The surface this binder covers is a long helical face of a phasin domain-containing protein from Chlorogloeopsis. Small alanines and larger greasy side chains run along it, interspersed with histidines, tyrosines and charged groups. The binder is a helical miniprotein of 94 residues.

Target sequence: MHKISNQSIQQSIQHSLLAQKHGDLVFTCGKSLQKHENQTIQEYGSFIEEYSQIIQQYAQESLMYSQLLIYAQNSTMIYSKAVEAHAKAAKAYGMAMRMYKQVVEMIIKGV

Starting binder: EEEKEISKEEAREALLQLLQLLQEIFFIIKLAKELYGTADPETKEILDRVIGIIAETVKVVVAKPIKVIIKAIKGNKGITPKEVFDVVLELLEE

Structure prediction before any mutation:
Amino acid sequence: MHKISNQSIQQSIQHSLLAQKHGDLVFTCGKSLQKHENQTIQEYGSFIEEYSQIIQQYAQESLMYSQLLIYAQNSTMIYSKAVEAHAKAAKAYGMAMRMYKQVVEMIIKGV
Amino acid sequence: EEEKEISKEEAREALLQLLQLLQEIFFIIKLAKELYGTADPETKEILDRVIGIIAETVKVVVAKPIKVIIKAIKGNKGITPKEVFDVVLELLEE
Repeated sequence: MHKISNQSIQQSIQHSLLAQKHGDLVFTCGKSLQKHENQTIQEYGSFIEEYSQIIQQYAQESLMYSQLLIYAQNSTMIYSKAVEAHAKAAKAYGMAMRMYKQVVEMIIKGV
Repeated sequence: EEEKEISKEEAREALLQLLQLLQEIFFIIKLAKELYGTADPETKEILDRVIGIIAETVKVVVAKPIKVIIKAIKGNKGITPKEVFDVVLELLEE
């Protein structure tokens, strides 16, 4: 009955693409840290890279559901699944950022 | 000295990325609230999971400022960039 507007669908797609960019940034950060001579920092870089894969997986899932809304504009369930995937990507991004902050703190302390 | 400059630059980047994350969290919460009003029980279960994921994310990243985010959601108001910036600055002081 109530159709989800084309504007809302496009916003959902744009935010899914933004989540993919967050994944790319986290991947780059993880790879950069893996070049550090400190083994503990290298391990954090590896974990951060793993989070980049999780972010990309959920961002792609969110994009898939957002694109399905083009054909199912009255489906609150599909829209909610897109939002759930987006939330999972955002959580993984937040976890990676917390690890990155821990690495920054380690560098400041000279560990 | 050089390590401090690198650390400050990296902290600035983390601040900017945290700001973007908070804006995404706000978008997700606003959308979940809008969808909840017309959702059937199965869809509400999905949205309840969304709320839980966001609460966990905020707890990990921005625990102290969660009251500001919750108040904005309940009032259906946009969170201003200044409010988000103040939250991030508070986290960096720890």

All structures and binding effects described here come from computer prediction, not experiment. Each step alters the binder and is compared with the parent, the best design so far.

What happens if we begin with F27E, L31F and R49Y? The binder's Phe27 rests against target Gln11, His15 and His86, its Leu31 meets Tyr79 and Val83, and its Arg49 forms a salt bridge with Glu84. The predicted effect is strongly negative, so the starting design remains the parent. No reliable binding arrangement emerges. Lost packing, crowding and a missing charge pair are all plausible causes.

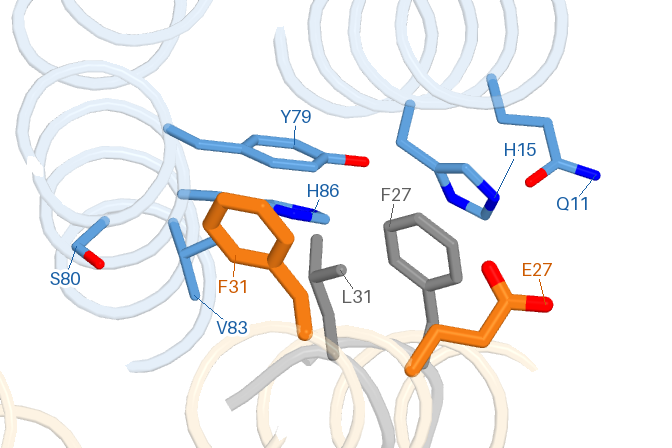
L31F and F27E overlaid on the earlier pose near target His15, Tyr79, Val83 and His86, with old side chains gray, new ones orange and target residues blue. Only one of the repeated predictions is pictured each time, with dashes for its possible hydrogen bonds; a bond that most other predictions lack is treated as absent in the text.

How does the complex respond to Q17N, A39S and I54L? The binder's Gln17 lies on target Met97, while its Ala39 and Ile54 only graze Thr76 and Ala87, respectively. This variant ranks far lower and is dropped. Asn17 now meets target Leu25 and makes a backbone hydrogen bond with Tyr93, and the other two positions remain marginal. These contacts do not explain so large a fall.

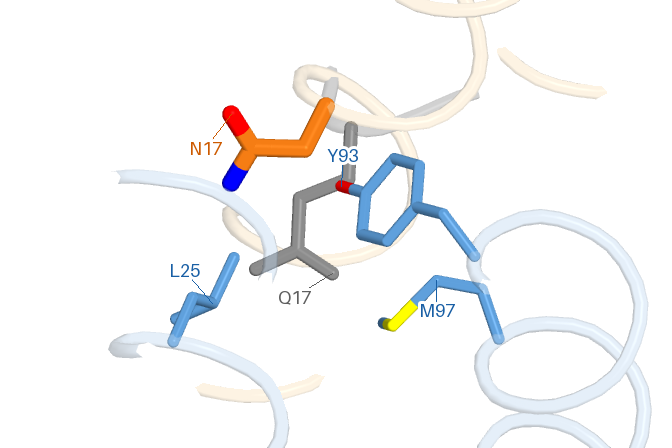
Q17N beside target Leu25, Tyr93 and Met97.

What about E13I with L31I? The binder's Glu13 has no lasting partner, and its Leu31 sits against target Tyr79 and Val83. The pair is predicted to stabilize the complex and becomes the parent. Ile13 still has no steady contact, and Ile31 keeps the same neighbors. Isoleucine's branching may fit them better, but the contacts reveal no clear cause, and neither change can be credited alone.

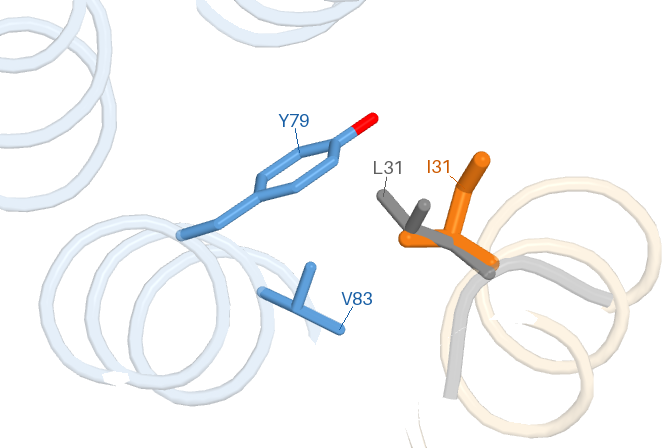
L31I beside target Tyr79 and Val83.

Where do E24W, I46F and I53D take us? The binder's Glu24 hydrogen-bonds to target His15 and His86. Its Ile46 covers Ser80, Lys81 and Glu84, and its Ile53 covers Ala87, Lys88 and Lys91. They are predicted to destabilize the complex severely and are discarded. The binder's placement becomes uncertain. Two bulky rings may be hard to accommodate, and aspartate is a poor substitute for a greasy packing surface.

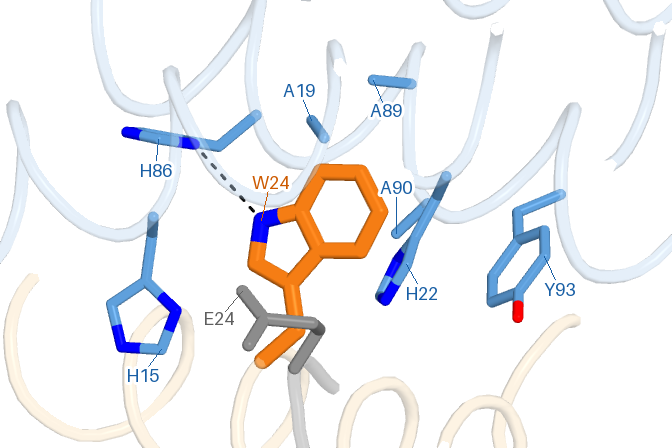
E24W among target His15, His22, His86 and Tyr93.

What follows from E10L, L21E and I46V? The binder's Glu10 brushes target Tyr100, Val104 and Ile107, its Leu21 contacts Ala90, Tyr93 and Met97, and its Ile46 lies over Ser80, Lys81 and Glu84. The ranking hardly moves, and the parent stays. Leu10 settles on target Val104 and Ile108, Glu21 keeps only Ala90, and Val46 exchanges Lys81 for Met77. Gains and losses may cancel.

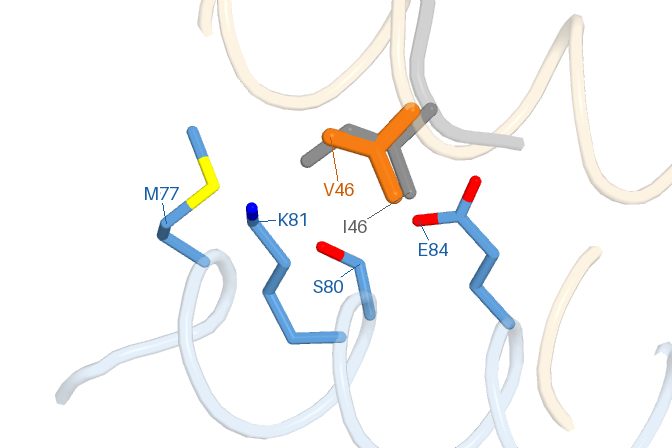
I46V beside target Met77, Ser80, Lys81 and Glu84.

What does L92M do? Leu92, in the binder's third helix, makes no regular contact with the target. The predicted effect is neutral, and the change is not kept. Methionine also stays clear, so this swap of similar side chains probably goes unnoticed at the interface.

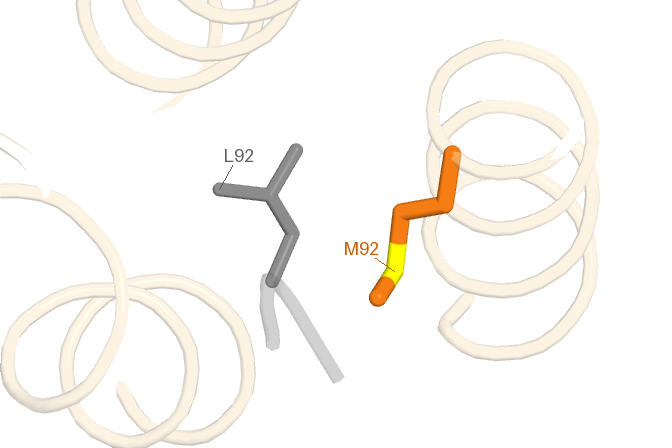
L92M with the old binder overlaid on the new pose and no target residue near enough to draw.

How do A14F, Q17N and Q20N fare together? The binder's Ala14 just reaches target Met97, its Gln17 lies against Tyr93 and Met97, and its Gln20 touches His22 and hydrogen-bonds to Tyr93. The variant ranks higher, and all three changes carry forward. Phe14 spreads over target Met97, Tyr100 and Lys101, while both asparagines hydrogen-bond to Tyr93. The ring plausibly fills space that alanine left empty, though no variant isolates it. Q17N also appeared in a much poorer design, so its company matters.

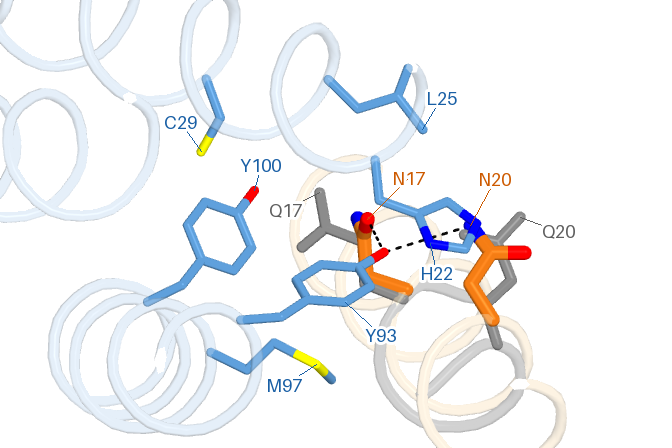
Q17N and Q20N near target His22, Tyr93 and Met97.

What should we expect of F27L with I46H? The binder's Phe27 touches target Gln11, Ser12, His15 and His86, and its Ile46 touches Met77, Ser80, Lys81 and Glu84. The predicted effect is negligible, leaving the parent in place. Leu27 retains only target His15, while His46 hydrogen-bonds to Glu84. The binder's Glu24 also switches a hydrogen bond from target His15 to His22, suggesting an even trade of contacts.

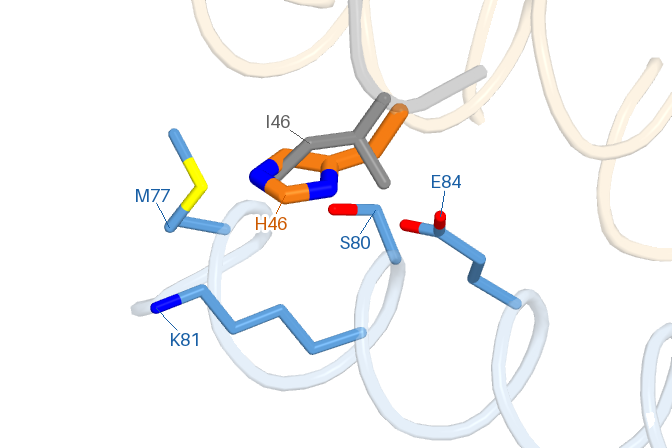
I46H beside target Met77, Ser80, Lys81 and Glu84.

How does the interface take N17Y, N20Y and I46Q? Both binder asparagines hydrogen-bond to target Tyr93, and Ile46 spans the stretch from Met77 to Glu84. The design ranks much lower and is set aside. The tyrosines reach target Leu25 but lose the side-chain hydrogen bonds to Tyr93. Gln46 bonds to target Ser80 but gives up Met77 and Glu84. Either the bulk around the target's Tyr93 or the thinner packing at binder position 46 could be responsible.

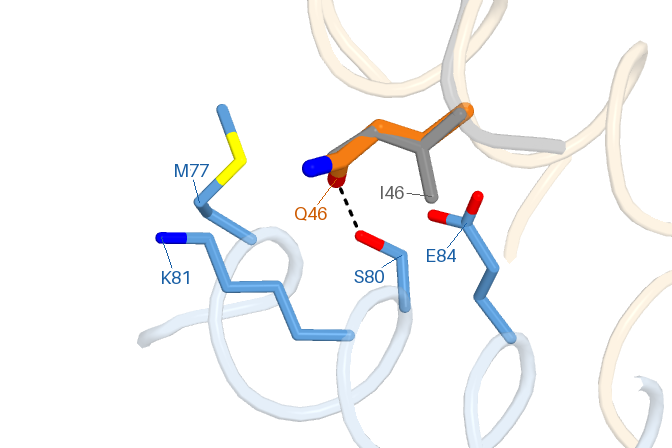
I46Q beside target Met77, Ser80, Lys81 and Glu84.

What happens with F27I alone? The binder's ring at this position contacts target Gln11, Ser12, His15 and His86. The predicted effect is positive, making this the new parent. Ile27 touches only target His15, but the binder's Glu24 moves from His15 to hydrogen-bond with His22 and lean on Tyr93. Binder Glu10 gains a hydrogen bond to target Tyr100, while Asn20 loses its bond to Tyr93. The smaller side chain may let the helix seat better. Leucine brought similar shifts without a gain, so either branching matters or the accompanying I46H offset the benefit.

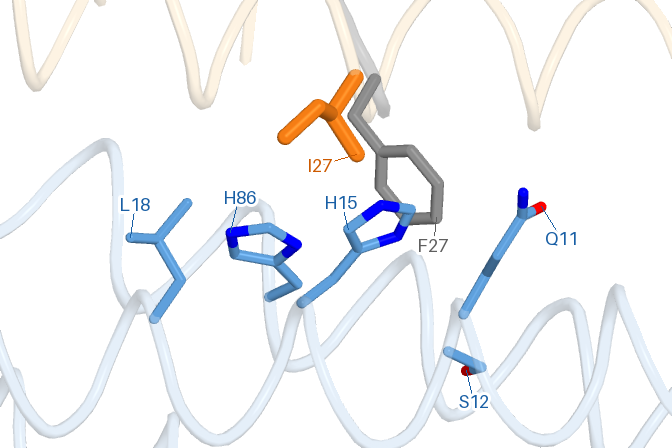
F27I near target Gln11, Ser12, His15 and His86.

What comes of L35I and V60F? The binder's Leu35 rests on target Thr76, Tyr79 and Ser80, and its Val60 on Arg98. The variant ranks level with the parent and is not adopted. Ile35 holds only target Tyr79, while Phe60 adds Met95. There seems to be room for a ring here, with no evident reward.

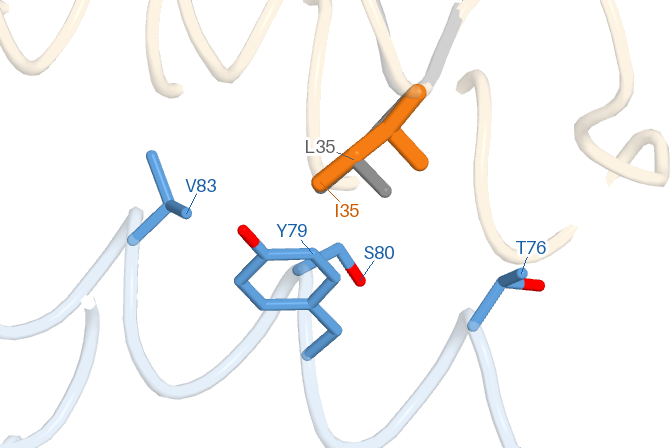
L35I near target Thr76, Tyr79, Ser80 and Val83.

What does E24W do by itself? The binder's Glu24 now hydrogen-bonds to target His22 and His86 and lies against Tyr93. The change is predicted to destabilize the complex greatly and is rejected. Tryptophan touches more residues, adding target Ala19, Ala89 and Ala90, and keeps a hydrogen bond to His86, but loses the one to His22. A compact carboxylate probably suits the two histidines better than a large ring, however much surface that ring covers.

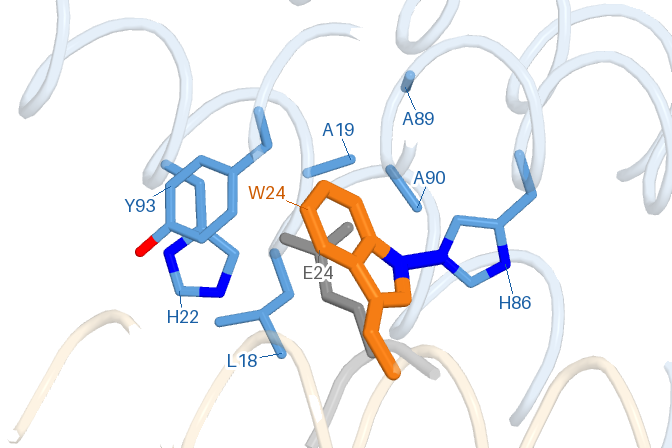
E24W among target Ala19, His22, His86, Ala90 and Tyr93.

How do E10I, N17I and E56D compare? The binder's Glu10 hydrogen-bonds to target Tyr100, its Asn17 to Tyr93, and its Glu56 pairs with Lys91. Predicted stability is essentially unchanged, so the parent stands. The isoleucines add packing around target Tyr100, Asp56 preserves the salt bridge, and binder Glu24 loses its hold on target His86. Added greasy contact may balance lost polar contact.

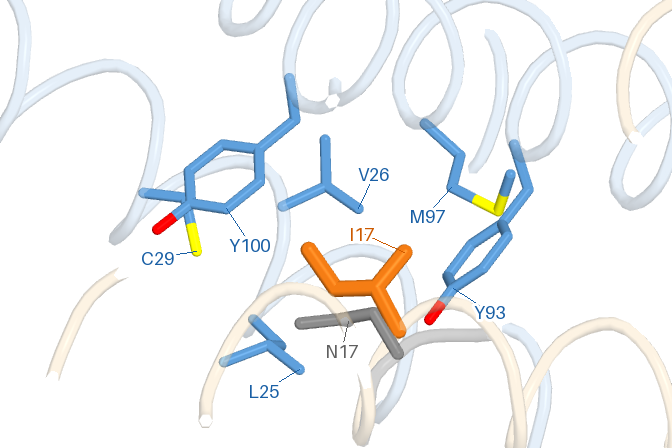
N17I near target Leu25, Tyr93, Met97 and Tyr100.

Where do L21T and I28S lead? The binder's Leu21 sits on target Ala90 and Tyr93, and its Ile28 on His86 and Ala87. The predicted effect is sharply negative, and neither is retained. The binder adopts a different pose, with Thr21 hydrogen-bonding to target His15 and Ser28 to Tyr93. Together, the original greasy side chains probably hold the helix in register over the target's alanines.

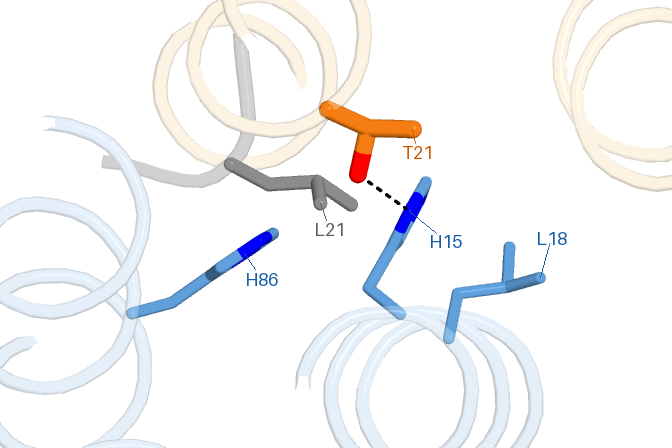
L21T near target His15, Leu18 and His86, with the old binder overlaid on the new pose.

What is the effect of L35I on its own? The binder's Leu35 again starts against target Thr76, Tyr79 and Ser80. The design ranks about the same, and leucine stays. Ile35 keeps only target Tyr79, and binder Asn20 regains its hydrogen bond to Tyr93. The position appears to accept either shape.

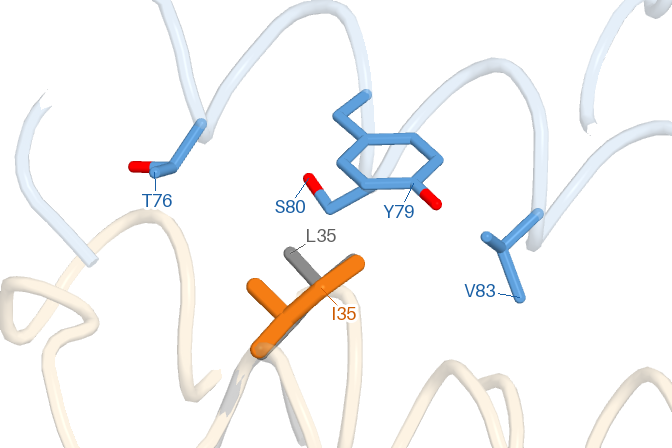
L35I beside target Thr76, Tyr79 and Ser80.

What if L35I joins F14L and E24S? Besides Leu35's contacts, this involves the binder's Phe14 on target Met97, Tyr100 and Lys101, and its Glu24 between His22 and His86. This combination ranks far below the parent and is dropped. Leu14 keeps only target Tyr100, Ser24 bonds only to His86, and Ile35 makes just glancing contact. Since L35I alone is neutral, the likelier cause is the shrinkage at position 14, position 24 or both.

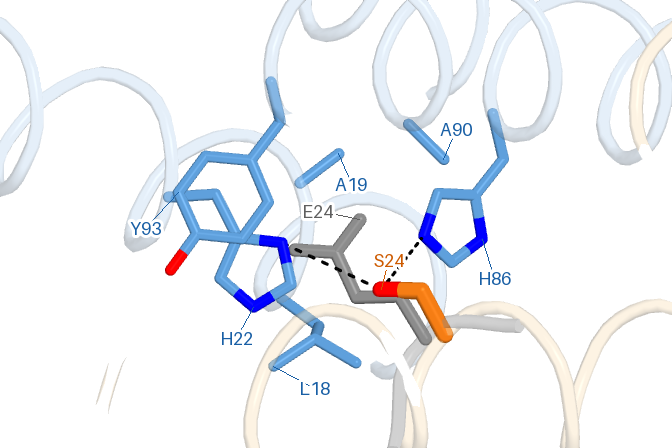
E24S near target His22, His86 and Tyr93.

How do T43V and E56D play out? The binder's Thr43 touches target Thr76, and its Glu56 both leans on Lys91 and pairs with its charge. They are predicted neither to stabilize nor to destabilize the complex appreciably, and the parent remains. Val43 adds target Met77, and Asp56 keeps the salt bridge. Both replacements are probably too conservative to matter.

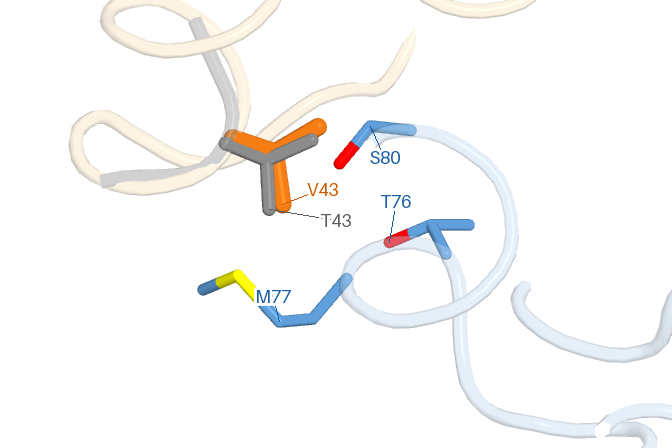
T43V beside target Thr76, Met77 and Ser80.

What do E10R, I27M and E56M bring? The binder's Glu10 bonds to target Tyr100 and touches Ile107, its Ile27 meets His15, and its Glu56 pairs with Lys91. The predicted effect is close to nil, and the changes are left behind. Arg10 loses the hydrogen bond and Met56 the salt bridge, while Met27 adds target Leu18. Those two polar links seem dispensable, unless the extra packing compensates.

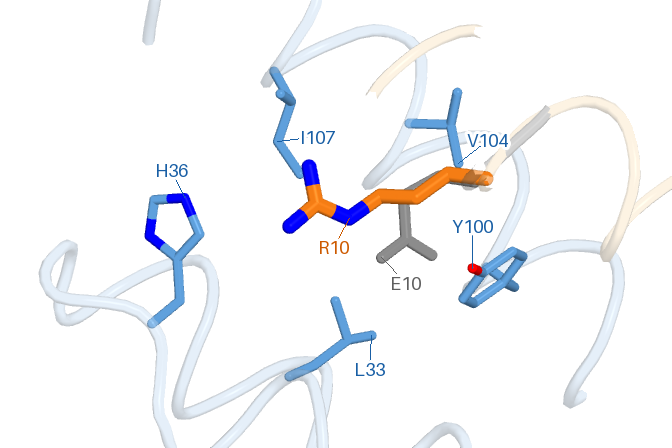
E10R near target Tyr100, Val104 and Ile107.

The best design overall carries E13I, A14F, Q17N, Q20N, F27I and L31I. It ranks far higher than the start, and its interface is predicted with confidence.

Final binder: EEEKEISKEEARIFLLNLLNLLQEIFIIIKIAKELYGTADPETKEILDRVIGIIAETVKVVVAKPIKVIIKAIKGNKGITPKEVFDVVLELLEE

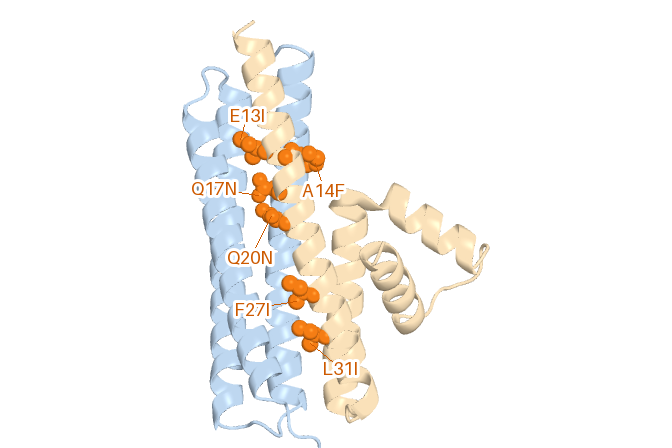
The whole final complex, with the target pale blue, the binder pale orange and side chains that differ from the start as orange spheres.

So what does this target want? The predictions favor a largely greasy face with a few well-placed polar groups. On the binder's first helix, that means Leu21 and Ile28 over target Ala90 and Ala87, isoleucine at position 27 against His15, and an aliphatic residue at 31 against Tyr79 and Val83. Binder Phe14 covers target Met97, Tyr100 and Lys101, with compact residues at 17 and 20 beside Tyr93. Binder position 24 does best as a glutamate bridging target His22 and His86.

On the second helix, the favored design lays Ile46, Val50 and Ile53 along the target from Ser80 to Lys91 and pairs Arg49 with target Glu84. Binder positions 10, 35, 43, 56 and 60 look more forgiving. The predictions argue most directly against tryptophan at 24. They also disfavor, though only in combinations, tyrosines at 17 and 20, small polar residues at 21 and 28, and shrinking 14 and 24. Throughout, fit appears to count for more than the number of residues touched.